# Sequence changes in a minibinder against a DinB-like protein

Our target is a bacterial protein containing a DinB-like domain.

Here is its sequence: MSNETTSAFLSAFVELFDEAYSGPSDSKYTFFTDNAPNSAILGTLDTLSAEQASRLQSSEQSIASHAEHLRWSLELAQAYFRGEQPKADWEESWRVTSVTDEEWKALRDNLRREYKEVRDAIGAVTDWSNPFFLKGTLALLPHAAYHLGAIRQMVKSI

And here is the starting design, an 85-residue minibinder: SNMEGMSPEEKRRKLKALLAAIRDRFKEAERNGDDDEMDRARYEFAVVFADVGLFLYENADGSVDDEDLEELAQRALDLFNFMRQ

The site is built largely from target helices. One stretch carries Thr5, Phe9, Phe13, Glu15 and Leu16, another carries Leu134, Lys135, Leu138 and Pro142, and a neighboring loop presents Thr30 and Phe31. The binder meets this surface with its second and third helices and its tail.

All structures and binding outcomes here are computed predictions, not measurements. We compare each variant with the reference, the best design so far, from which it is made.

## F49M and G53F

Binder Phe49 rests against target Phe9, Ala12, Phe13 and Leu16, while binder Gly53 just grazes target Phe9 and Leu138. Predicted affinity after F49M and G53F stands below that of the reference, so we keep the starting design.

This variant cannot be placed reliably on the target, leaving no new contacts to interpret. Losing the ring at 49 or crowding position 53 could each be responsible.

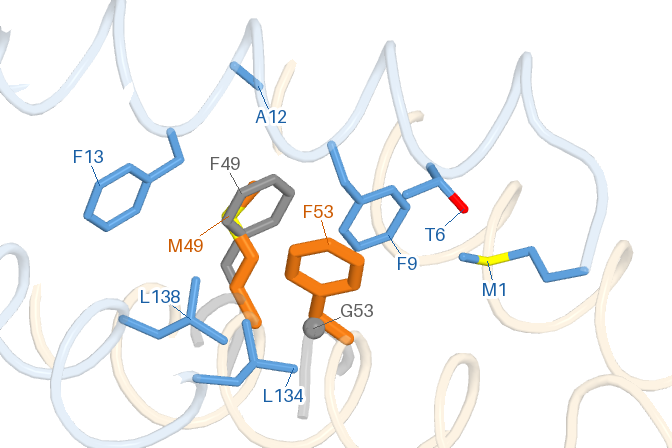
F49M and G53F, with old side chains gray, new ones orange, and target residues, including Phe9, Phe13 and Leu138, blue. Here and below, any dashes link polar atoms that lie close in one sampled model; only those that persist from model to model count as bonds in the text.

## A50V

Ala50, on the binder's second helix, touches target Leu138. The A50V variant should, by prediction, bind the target more tightly than the reference.

Valine keeps that contact and also reaches target Pro142, so its small branched side chain probably fills spare hydrophobic space. We carry A50V forward.

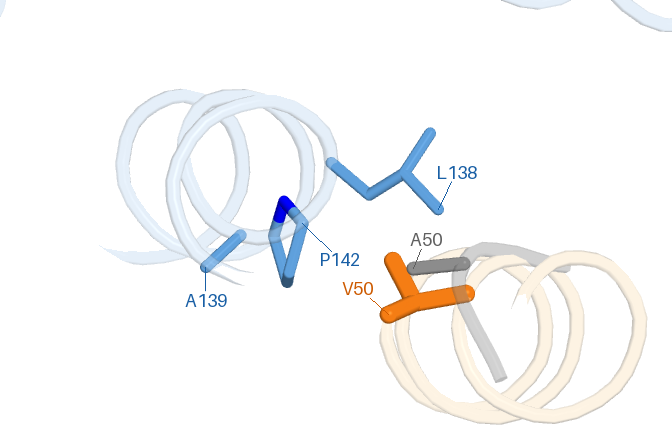
A50V beside target Leu138, Ala139 and Pro142.

## R84K

In the binder's tail, Arg84 forms a salt bridge with target Glu15, shares a backbone hydrogen bond with Thr30 and leans on Phe31. The binder bearing R84K is predicted to stick to the target about as well as the reference.

Lysine keeps the salt bridge but loses the loop contacts, while binder Phe80 now touches Glu15. Either positive side chain seems to serve, and Arg84 stays.

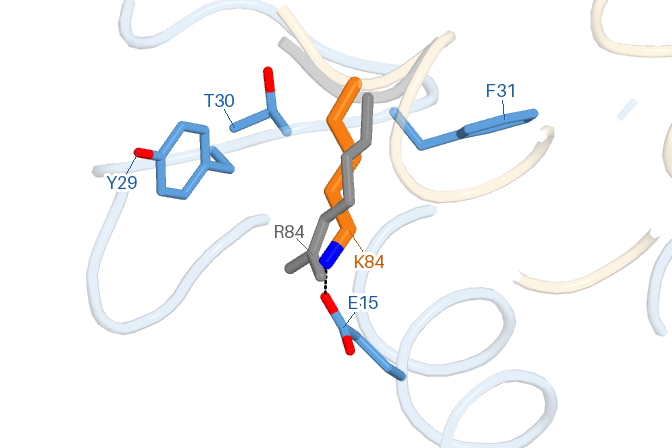
R84K with target Glu15, Tyr29, Thr30 and Phe31.

## F80R

Now look at the binder's third helix, where Phe80 lies against target Ala12, Leu16 and Phe31. F80R is expected to improve binding greatly.

Arginine still contacts Leu16 and Phe31, and it adds a salt bridge with target Glu15. It likely suits this mixed patch because its hydrocarbon stem covers nonpolar surface while its charged tip meets the acid. Other contacts adjust too: binder Tyr57 reaches target Thr6, and binder Gln85 hydrogen-bonds to the backbone of target Thr33. This becomes our reference.

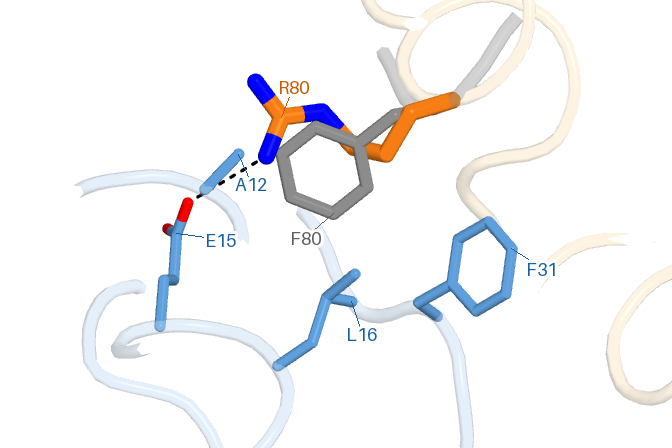
F80R among target Ala12, Glu15, Leu16 and Phe31.

## Y57I

Back on the second helix, binder Tyr57 nestles among target Thr6, Leu10, Trp128 and Leu134. Taken on its own, Y57I appears to disfavor binding in the prediction.

Of those partners, isoleucine retains only Leu134. It is probably too short to span the patch that the aromatic ring covers, and we keep tyrosine.

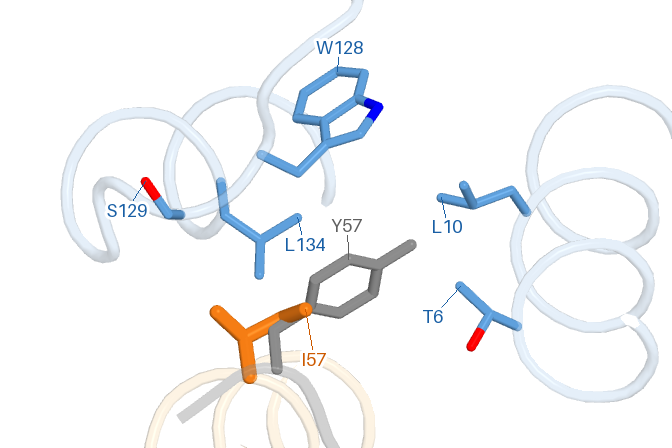
Y57I with target Thr6, Leu10, Trp128 and Leu134.

## V52E

Binder Val52, on the same helix, sits against target Phe9. Computed affinity after V52E stands far below that of the reference.

No trustworthy bound arrangement emerges, so we can reason only from chemistry: pressing a carboxylate against an aromatic ring would likely strip away its water without supplying a partner. Val52 stays.

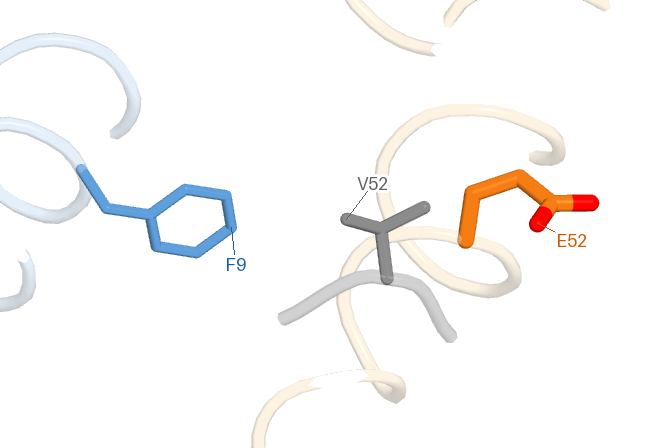
V52E next to target Phe9.

## L54E

Nearby, binder Leu54 contacts target Leu134 and Lys135. The L54E variant should, as modelled, bind the target less tightly than the reference.

Glutamate does form a salt bridge with Lys135, but it gives up Leu134. The charge pair apparently fails to repay the lost hydrophobic packing, so we retain leucine.

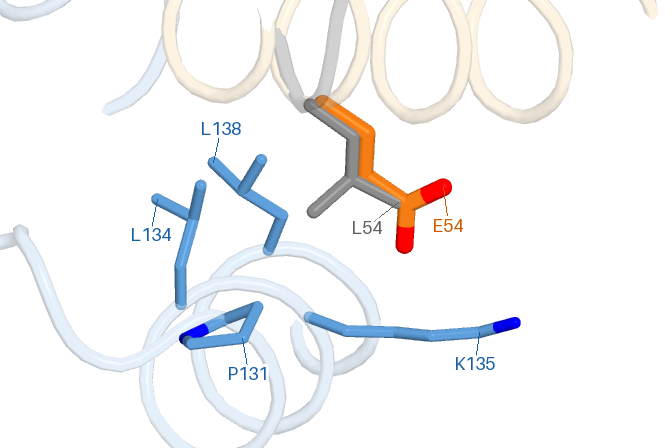
L54E with target Pro131, Leu134, Lys135 and Leu138.

## R42V and Y57M

These changes lie far apart on the binder's second helix. Arg42 rests on target Phe31, and Tyr57 on target Thr6, Leu10, Trp128 and Leu134. The binder bearing R42V and Y57M is predicted to stick far worse than the reference, and neither change is kept.

Val42 touches target Phe31 and Phe32, while Met57 holds only Leu134. The shrunken contact at 57 echoes Y57I and may contribute, though we cannot separate it from the loss of arginine.

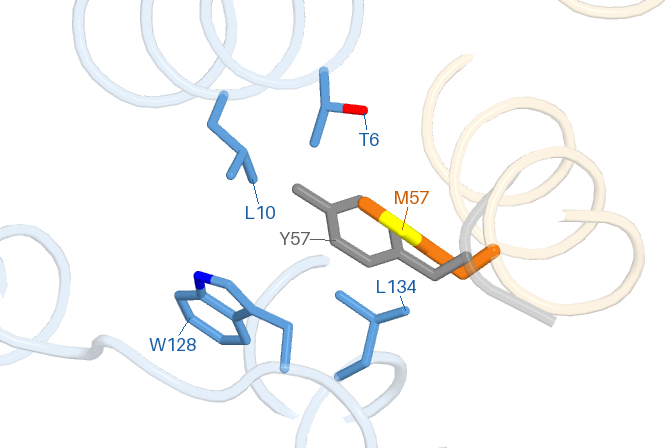
Y57M with target Thr6, Leu10, Trp128 and Leu134.

## F49I

In the current reference, binder Phe49 meets the rings of target Phe9 and Phe13. F49I is expected to weaken binding sharply.

Isoleucine keeps Phe9 but no longer reaches Phe13. Hydrophobic character alone seems insufficient here, and the length and flat face of the ring probably matter. Phe49 remains.

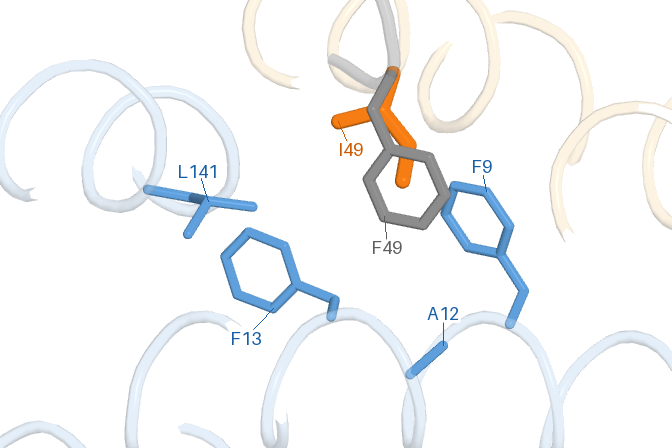
F49I facing target Phe9, Ala12, Phe13 and Leu141.

## V50M and E58Y

Binder Val50 fits against target Leu138 and Pro142, while Glu58, further along the binder helix, only brushes target Pro131. Taken together, V50M and E58Y appear to disfavor predicted binding strongly.

Met50 trades Pro142 for target Ala139, Tyr58 remains at the fringe, and binder Gln85 loses hydrogen bonds to the target loop. Methionine may be too long for the space valine fits, but its effect is not isolated. We keep neither change.

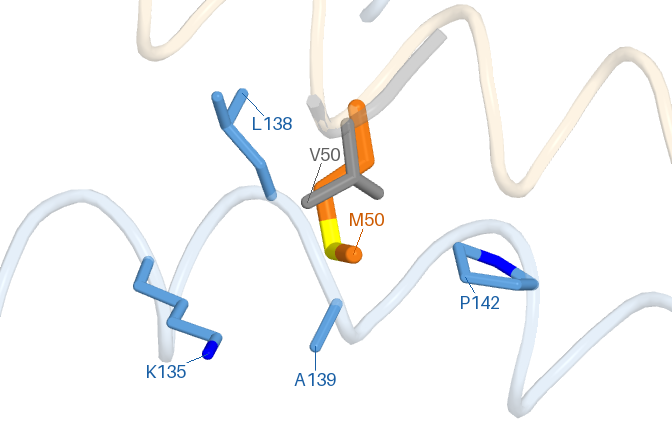
V50M with target Lys135, Leu138, Ala139 and Pro142.

## L54W and Y57L

Recall that binder Leu54 touches target Leu134 and Lys135, and binder Tyr57 spans target Thr6, Leu10, Trp128 and Leu134. Modelled affinity after L54W and Y57L stands far below that of the reference.

Trp54 lies against target Pro131 and Lys135, leaving Leu134, while Leu57 touches only Leu134. Both changes plausibly loosen the packing here, in unknown proportions. The reference is unchanged.

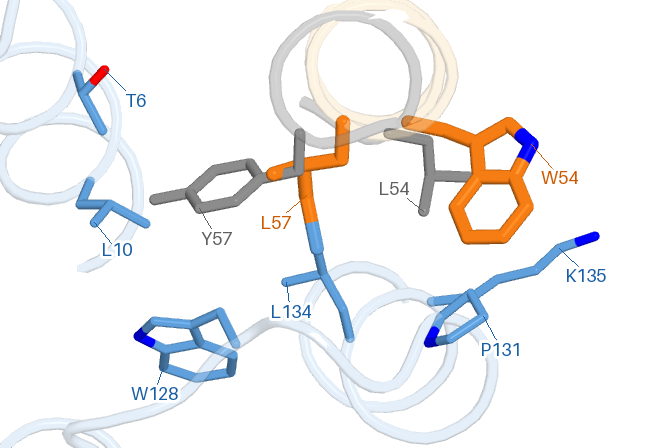
L54W and Y57L with target residues including Trp128, Pro131, Leu134 and Lys135.

## R42K and F45M

Binder Arg42 and Phe45, a helical turn apart, both press on target Phe31. The variant with R42K and F45M should, by prediction, bind much less tightly than the reference.

Both new side chains still touch Phe31, and Lys42 even adds a hydrogen bond to the backbone of target Thr30, although binder Gln85 loses its bond to target Thr33. These contacts do not readily explain so large a drop. Lost ring-to-ring packing at 45 is one possibility, and we leave both changes behind.

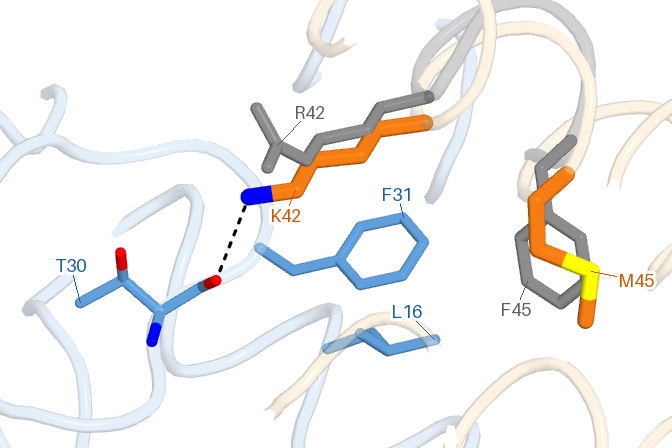
R42K and F45M near target Leu16, Thr30 and Phe31.

## Q85E

At the binder's C-terminus, Gln85 pairs its backbone with that of target Thr30 and hydrogen-bonds to the backbones of Phe31 and Thr33. The binder bearing Q85E is predicted to stick to the target worse than the reference.

Only the backbone pairing with Thr30 survives. The likely reason is that an amide can donate hydrogen bonds to backbone carbonyls, whereas a carboxylate cannot. We set Q85E aside.

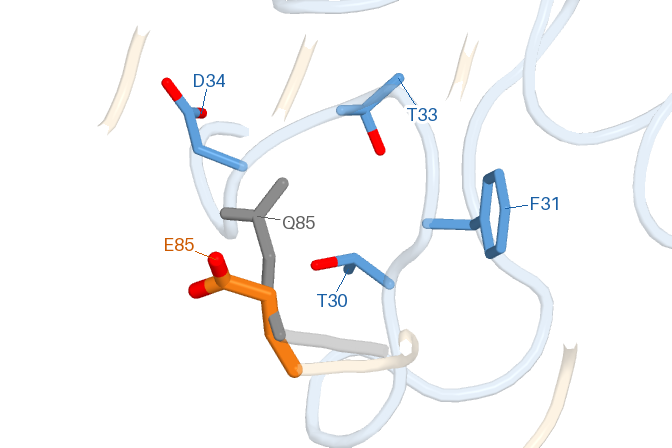
Q85E alongside target Thr30, Phe31, Thr33 and Asp34.

## M83L

Met83, at the end of the binder's third helix, also contacts target Phe31. M83L is expected to weaken binding severely.

Leucine still touches Phe31, so the local contacts offer little explanation. Elsewhere, binder Tyr43, Tyr57 and Gln85 lose contact with target Pro142, Thr6 and Thr33, respectively. Perhaps branched leucine seats the binder less comfortably than flexible methionine, which stays.

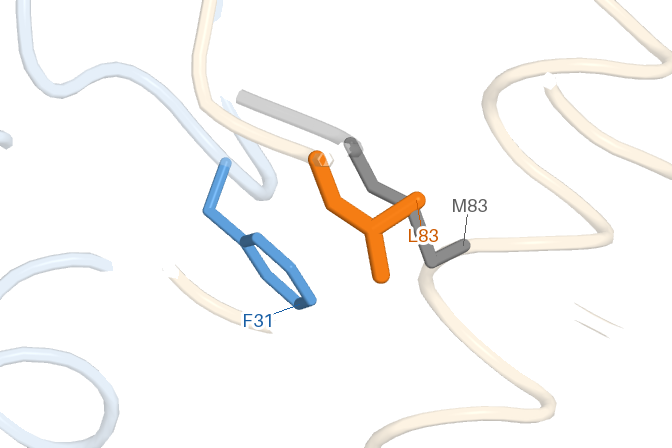
M83L beside target Phe31.

## L56E

Leu56, on the binder's second helix, lies against target Met1 and Phe9. Taken on its own, L56E appears to disfavor binding heavily in the prediction.

Glutamate touches target Thr5 instead, and the whole binder shifts. Its Arg23 and Phe26 meet the target loop, while its Arg42 leaves Phe31 and its Val52 leaves Phe9. As with V52E, a charge near target Phe9 seems poorly tolerated. We keep Leu56.

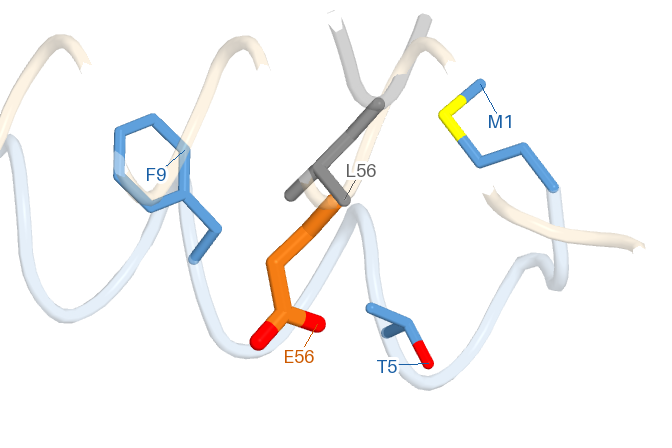
L56E with target Met1, Thr5 and Phe9.

## A73L and Q85N

Ala73, on the binder's third helix, scarcely reaches target Thr5, while binder Gln85 bonds to the target backbone at Thr30, Phe31 and Thr33. Predicted affinity after A73L and Q85N stands above that of the reference.

Leu73 now covers target Thr5, Ala8 and Phe9. Asn85 hydrogen-bonds with Thr30 and the Thr33 backbone, and tucks against both residues and Phe31. Leucine may fill an empty space, and the shorter amide may fit the loop more snugly, but we cannot credit either alone. Both are carried forward.

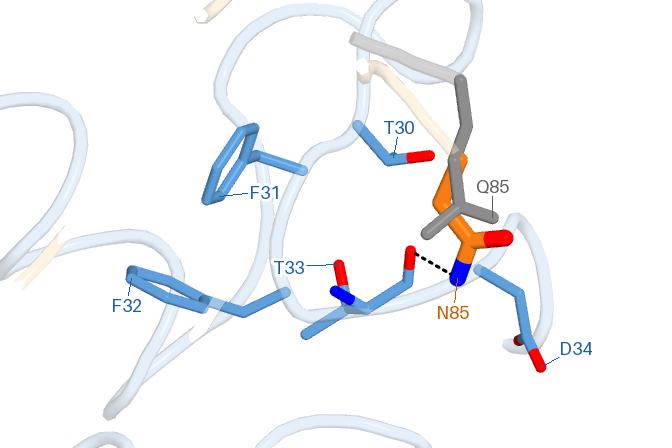
Q85N with target Thr30, Phe31, Phe32, Thr33 and Asp34.

## A50V, A73L, F80R and Q85N together

The best design overall carries these four changes. It is predicted to bind far better than the start, and its interface is modelled with confidence.

Here is its sequence: SNMEGMSPEEKRRKLKALLAAIRDRFKEAERNGDDDEMDRARYEFAVVFVDVGLFLYENADGSVDDEDLEELLQRALDLRNFMRN

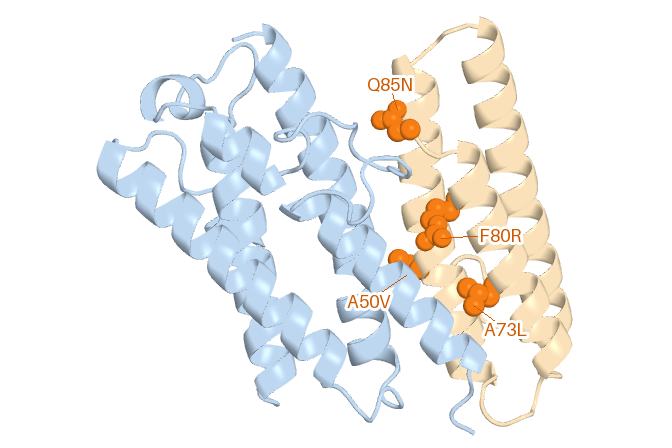
The whole final complex, with the target pale blue, the binder pale orange and side chains that differ from the start as orange spheres.

So what does this target want from a binder? Along its helices, the predictions favor closely fitted hydrophobic side chains. That means aromatic rings at binder positions 49 and 57, reaching target Phe13 and Trp128 respectively, a compact valine at 50 against target Leu138 and Pro142, and nonpolar residues at 52, 54 and 56.

Toward the target's loop, they favor arginine at binder position 80 to pair with target Glu15, methionine at 83 against target Phe31, and an amide at 85, while 84 accepts arginine or lysine. Binder Leu73 and Asn85 are favored as a pair. Binder Arg42 and Phe45 look worth keeping, though that evidence also comes only from combined changes.

The predictions argue against glutamate at binder positions 52, 54, 56 or 85, even where it gains a salt bridge, and against swapping the rings at 49 and 57 for smaller aliphatic side chains. The new charge they do favor is one that finds a partner while preserving most of the hydrophobic packing beneath it.